The target is a redoxin domain-containing protein from Actinomycetes, or possibly one domain of it. The binding site spans strands, loops and helices, with a mix of charged and hydrophobic side chains and exposed backbone. The binder is a nanobody.

Target sequence: IRGLHCPVCRKQLSELDKRLTDLREAGVGRVVAVSMESAERSAQLVEQWHLDNLPVAHGLSEEAARDWGLHLSHAIKDGEPDVFNEPGMFVLDQDGTLFWSSVASMPFGRPAVDDLIAGLRFVQKHDYPARGAA

Starting nanobody: QVQLQESGGGLVQAGGSLRLSCAASGSLSDGFLVDWDRQAPGKQRELVATIQDPDNITYADSVKGRFTISRDNAKNTVYLQMNSLKPEDTAVYYCNAYNIYSRRGARFYWGQGTQVTVSS

Modelled complex:
């Protein structure tokens, strides 16, 4: 996620926090949100957004964000960090093999939580393989 | 590579306390999150607590105020202090670790589990 300055991130994470049981039932045993935020701003984010169940990790480095394939942005207004990552979603197998990814250069256009859960249920029901591996 | 070994499980009466330990054979760098999960008989595995650092801890609602997760980086060990135990806490407890700072290092490590049994 982009960080504390992002209302779209707040909406997405608030919904994910309420849907963790649905994700587990769809085959996802662990969900974590990650940002480049400092420890202090990440703690404010968790408190202000009432993320009581969703683990939120902080301190993703610029190098790590690029290694994941995320886009980075510089601040364009007050209240934004000097540099931060744009959104990405990664579904991994337990051995770290990528199963599903979605990377955006904008705060918009993320997988909707309902669509993610429906897709994961389809994958589970049909034993659907990872695509995009060519 | 990281290998995890849980210890400290056992039989305890309701209202009692136990302290679980998760010893790592490899270094748990700052990018590692460490979880305690549990699985009761016939139930799905559930997250109990997650720690990145002392200021970034998440607890399941069912254990808040009773369980405390902590991390000793010098000993490469994560602890779960379980107080005010209830029969509903009876489960196999698993320690898990995963790294978020490296795409190539983003694999899930887990231990074999330790049994906790809480008698009424």
């Amino acid at each position: 996620i982009r960080g504390l300055h992002c209302p779209v991130c707040r909406k997405q994470l608030s919904e994910l926090d309420k849907r963790l049981t649905d994700l587990r039932e769809a085959g996802v045993g662990r969900v974590v949100a990650v940002s480049m935020e400092s420890a202090e701003r990440s703690a404010q984010l968790v408190e202000q957004w009432h993320l009581d169940n969703l683990p939120v990790a902080h301190g993703l480095s610029e190098e790590a964000a690029r290694d994941w394939g995320l886009h980075l942005s510089h601040a364009i207004k007050d209240g934004e960090p000097d540099v931060f990552n744009e959104p990405g979603m990664f579904v991994l197998d337990q051995d770290g093999t990528l199963f599903w990814s979605s990377v955006a250069s904008m705060p918009f256009g993320r997988p909707a939580v309902d669509d993610l859960i429906a897709g994961l249920r389809f994958v589970q029901k049909h034993d659907y393989p990872a695509r995009g591996a060519a | 590579q990281v290998q995890l070994q849980e210890s400290g499980g056992g039989l305890v009466q309701a209202g009692g306390s136990l302290r679980l330990s998760c010893a790592a054979s490899g270094s748990l760098s700052d990018g590692f999150l460490v979880d305690w999960d549990r699985q009761a008989p016939g139930k799905q595995r559930e997250l109990v607590a997650t720690i990145q650092d002392p200021d970034n801890i998440t607890y399941a609602d069912s254990v808040k105020g009773r369980f405390t997760i902590s991390r000793d980086n010098a000993k490469n060990t994560v602890y779960l202090q379980m107080n005010s135990l209830k029969p509903e806490d009876t489960a196999v407890y698993y320690c898990n670790a995963y790294n978020i700072y490296s795409r190539r290092g983003a694999r899930f490590y887990w231990g074999q589990g330790t049994q906790v049994t809480v008698s009424s």

All structures and binding effects here come from computation, not measurement. Numbering is sequential along each chain, not by an antibody scheme. Each step makes one replacement in the best design so far, called the reference, and is compared with it.

Binder I100, in CDR3, rests against target V34, and its backbone hydrogen-bonds to target W68. Would swapping the reference for the I100R variant improve binding? No, the prediction is a large setback. The variant has no reliable pose, so its contacts cannot be read. A long, charged side chain probably fits poorly where isoleucine meets a hydrophobic surface. The starting design remains the reference.

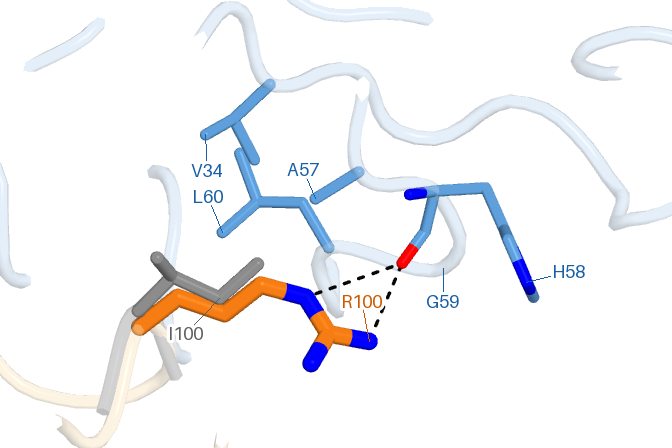
I100R near target V34, A57, H58, G59 and L60, with the old side chain gray, the new one orange and target residues blue. Only one of the repeated predictions is pictured each time, with dashes for its possible hydrogen bonds; the discussion ignores those that don't recur across predictions.

Binder D35, in CDR1, lies against target R30 and forms a salt bridge with it. Is the D35V variant better, worse or tied? The prediction is a tie. Valine gives up the salt bridge and touches target P55, while binder Y98 gains a hydrogen bond to R30 and binder L33 leaves target A57. The salt bridge appears dispensable, perhaps because framework D37 also pairs with R30. The reference keeps D35.

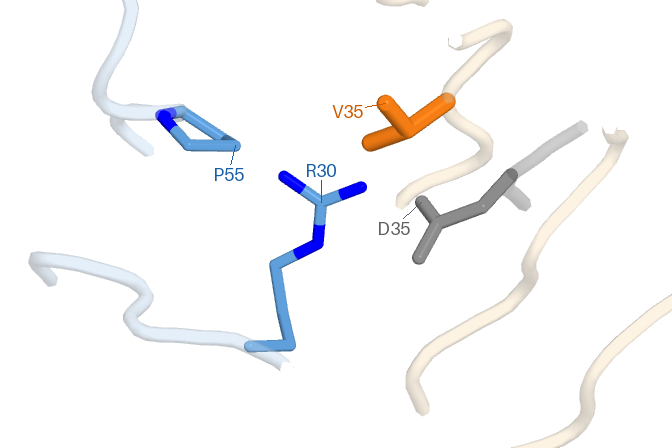
D35V with target R30 and P55.

Binder R107, in CDR3, sits against target D95. After R107K, does the binder attach better than before? No, it is expected to attach about as before. Lysine touches the same residue and keeps a positive charge beside the aspartate, which likely makes the two interchangeable here. The replacement is not carried forward.

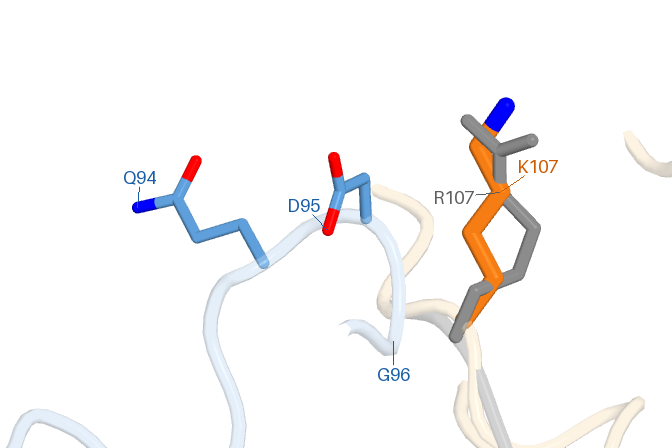
R107K beside target Q94, D95 and G96.

Binder Y101, in CDR3, covers target G59 and L60 and hydrogen-bonds to the G59 backbone. Is Y101R deleterious to binding? No, it is predicted to be neutral. Arginine loses those contacts and only grazes target A64. The contacts do not explain why this costs so little. Tyrosine stays in the reference.

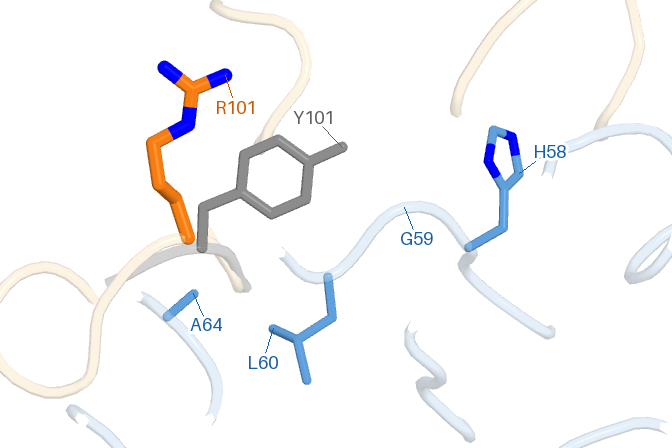
Y101R with target H58, G59, L60 and A64.

Binder N56, in CDR2, touches target H58 and hydrogen-bonds to the backbone of target V56. Is N56Y a good or a bad idea for binding? A bad idea, as predicted binding drops. Tyrosine keeps the hydrogen bond and spreads over target P55, V56 and H58. Binder D55 reaches target A39, but binder T50 loses target P55 and binder T58 loses target N53. The bulky ring may push its neighbors out of position, so it is not kept.

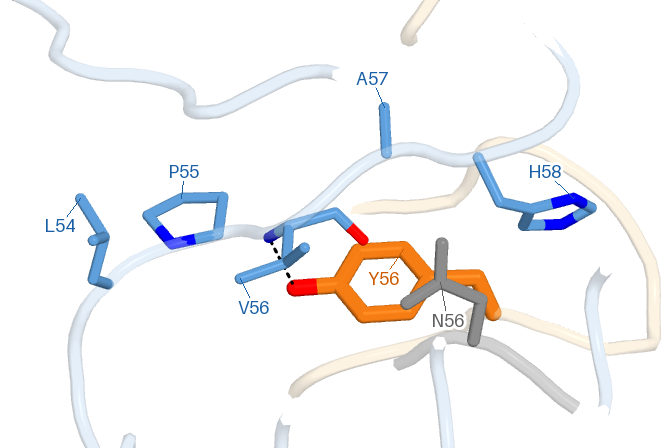
N56Y along target L54, P55, V56, A57 and H58.

Binder R103, in CDR3, lies against target D67 and W68. It hydrogen-bonds to D67 through its own backbone, and also to the backbone of target G96. Would exchanging the reference for the R103N variant be an improvement? No, it is a predicted setback. Asparagine retains only a contact with D67. Further along the loop, binder A106 leaves W68, binder R107 leaves target D95, and binder F108 loses its backbone hydrogen bond with target Q94. A short polar side chain seems unable to cover W68 and steady the loop. R103 stays.

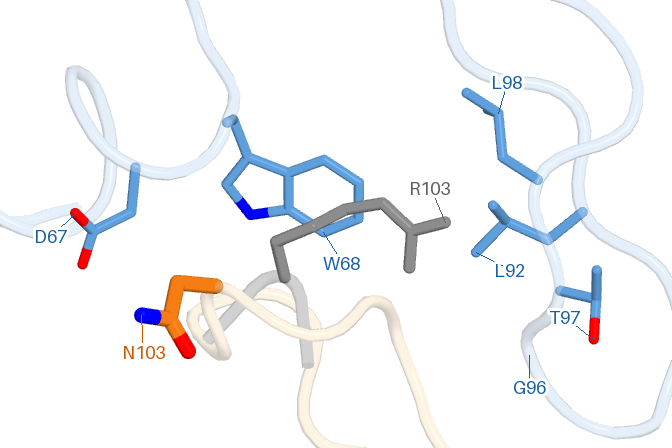
R103N with target D67, W68, L92, G96 and L98.

Binder D35 still has its salt bridge to target R30. Does the D35A variant come out better, worse or tied? Better, by prediction. Alanine hardly reaches R30, and contacts shift elsewhere. Binder N56 trades its hydrogen bond to the target V56 backbone for bonds to target S42, H58 and the A39 backbone, while binder L33 and Y98 lose target A57 and V32, respectively. Since valine also removes the charge but only ties, the benefit may come from small size, which could let the surfaces settle differently. The D35A variant becomes the reference.

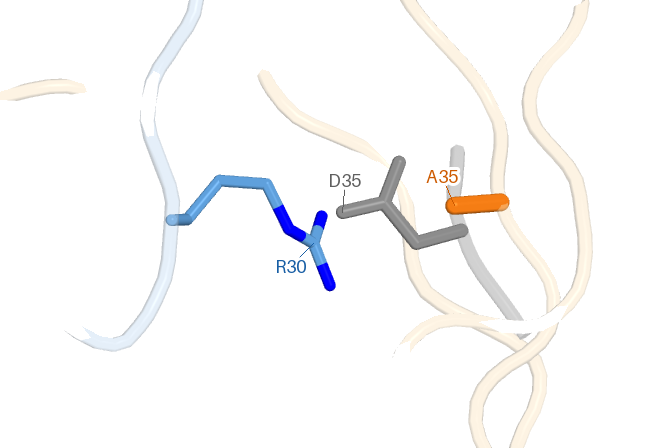
D35A next to target R30.

Binder R104, in CDR3, has no consistent contact with the target. Does R104K help the binder attach? No, modelled binding is about as before. Lysine just brushes target D67. Binder R103 gains a hydrogen bond to the target G96 backbone, while binder N56 loses its bond to the target A39 backbone. Keeping the charge at such a loosely engaged position probably changes little, and the reference is unchanged.

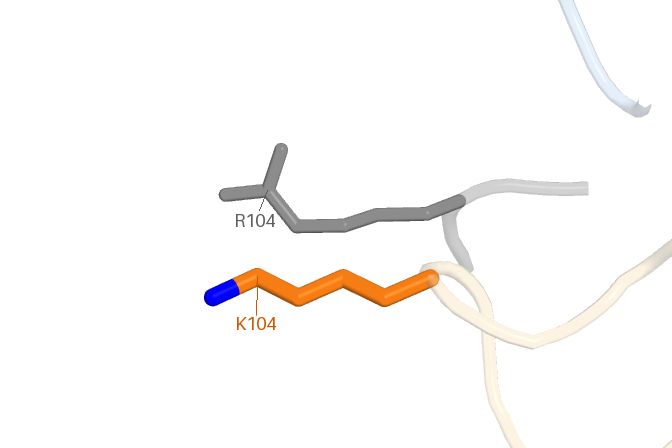
R104K, with no target residue close enough to be drawn.

In the present reference, binder R103 rests on target D67 and W68. Is R103L deleterious? No, its computed effect is neutral. Leucine keeps the W68 contact but not the one with D67, and binder Y101 loses a hydrogen bond to the target H58 backbone. Set beside the asparagine result, this suggests that nonpolar contact with the tryptophan matters more than charge, although the two were tried on different references. Arginine is retained.

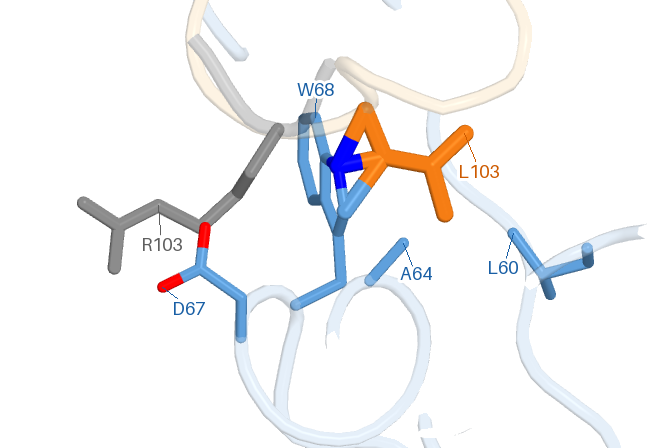
R103L with target L60, A64, D67 and W68.

Binder G105, in CDR3, makes no lasting contact with the target. Is G105N a good idea or a bad one? Neither, really, as predicted binding holds steady. Asparagine also stays clear of the target. Binder R103 gains hydrogen bonds with target D67 and G96, and binder R107 touches target D95, while binder N56 loses its bond to target A39. The position probably lies too far out for this side chain to matter, and glycine stays.

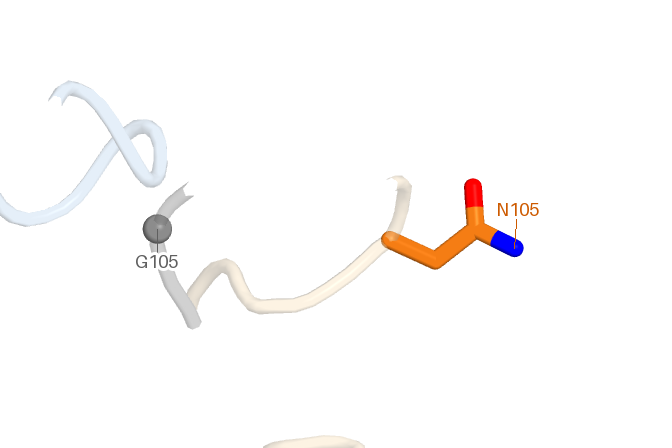
G105N, with the old binder laid onto the new pose and no target residue close enough to be drawn.

Binder T50, in CDR2, sits against target P55. Would trading the reference for the T50P variant improve binding? No, the model gives a setback. Proline still touches P55, but binder N56 loses its contacts with target A39 and H58 and returns to the target V56 backbone. Hydrogen bonds gained by the backbones of binder I100 and R103 do not make up the difference. Proline restricts the backbone and lacks an amide hydrogen, so it may distort the start of CDR2. It is not adopted.

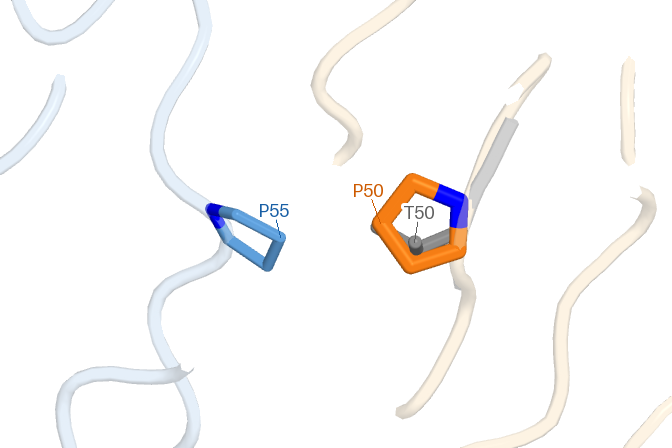
T50P against target P55.

Binder D53, in CDR2, hydrogen-bonds to target H58. Should the D53E variant be called better, worse or a tie? Worse, according to the prediction. Glutamate keeps that bond, but binder N56 exchanges its hydrogen bonds to target A39, S42 and H58 for one to the target V56 backbone. Binder R107 and F108 regain their links to target D95 and Q94. The extra methylene may force CDR2 to shift in order to keep hold of the histidine. The reference keeps aspartate.

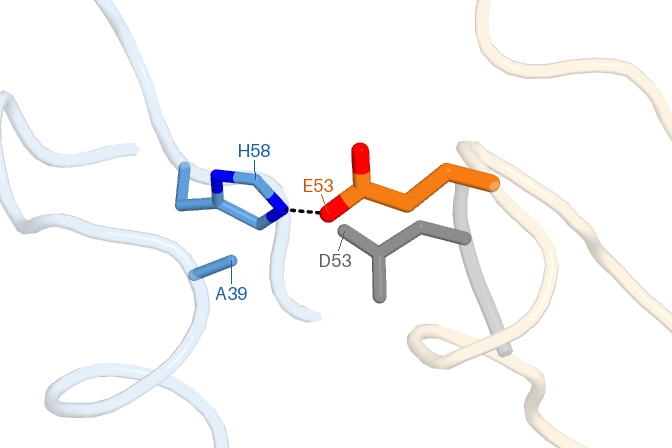
D53E with target A39 and H58.

Binder N56 lies against target H58 and hydrogen-bonds to it, to target S42 and to the target A39 backbone. After N56A, does the binder attach better? Yes, it is predicted to attach better. Alanine gives up those bonds and only skims target V56 and H58. Binder D55 now touches A39, and the backbones of binder I100 and R103 hydrogen-bond to target W68 and D67. With tyrosine worse and alanine better, room seems more valuable here than contacts. Asparagine's hydrogen bonds may not repay the cost of shedding water. N56A joins D35A in the reference.

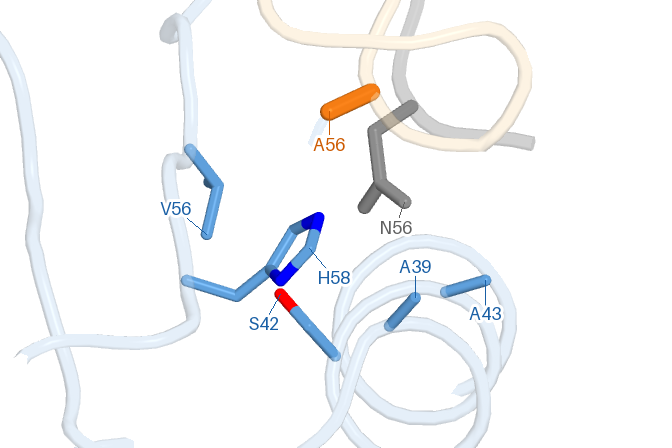
N56A with target A39, S42, A43, V56 and H58.

Binder Y98, in CDR3, is only just in contact with target W68 and L92. Is Y98W deleterious to binding? No, the expected effect is neutral. Tryptophan settles against target V32, while framework R45 of the binder loses a backbone hydrogen bond to target R24. The gain and the loss may cancel, and the replacement is left out.

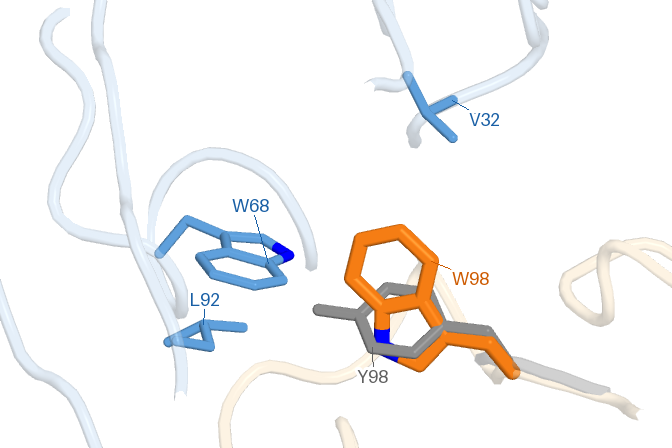
Y98W with target V32, W68 and L92.

Binder S102, in CDR3, lightly touches target D67 and W68. Is S102L a good or a bad idea? A good idea, since predicted affinity rises. Leucine itself only grazes W68, but neighboring binder Y101 gains contact with target H58 and a backbone hydrogen bond to W68. The backbone hydrogen bonds of binder R45, I100 and R103 are lost. The benefit is probably indirect, through the shape of CDR3, though the contacts do not settle this. S102L enters the reference.

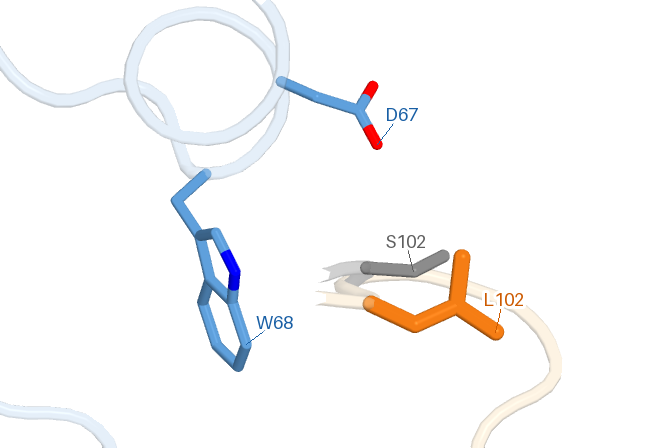
S102L beside target D67 and W68.

The best design overall carries D35A, N56A and S102L, and its predicted binding is far better than that of the start, with a confidently modelled interface.

Final nanobody: QVQLQESGGGLVQAGGSLRLSCAASGSLSDGFLVAWDRQAPGKQRELVATIQDPDAITYADSVKGRFTISRDNAKNTVYLQMNSLKPEDTAVYYCNAYNIYLRRGARFYWGQGTQVTVSS

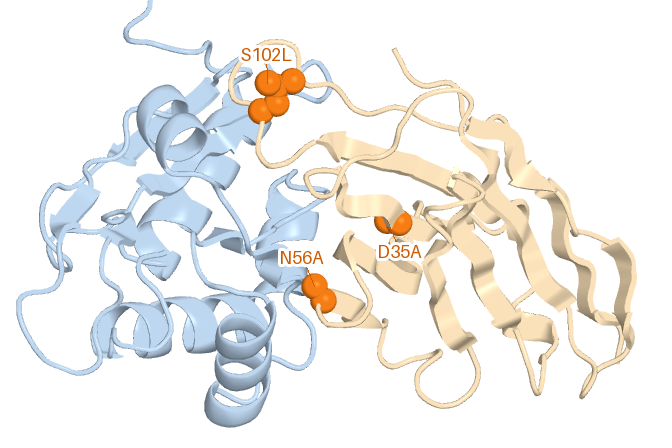
The final complex, with the target pale blue, the binder pale orange and the side chains that differ from the start as orange spheres.

For this target, the predictions favor a hydrophobic side chain at binder position 100, where isoleucine meets target V34 and A57, and an arginine or leucine at 103 to cover target W68. Binder Y101 lies along target H58 to L60, though arginine is tolerated there. In CDR2, binder Q52 and D53 hold target H58, with aspartate preferred to glutamate. Binder D37 pairs with target R30, and the F108 backbone bonds with target Q94, although neither position was varied.

Around these contacts, the predictions favor alanine at binder positions 35 and 56 and leucine at 102, while the replacements tried at 98, 104, 105 and 107 make little difference. They argue against arginine at 100, asparagine at 103, a bulky ring at 56 and proline at 50. Here, extra contacts from one side chain are a poor guide to predicted binding, and giving up a salt bridge or hydrogen bonds for a smaller residue can pay off.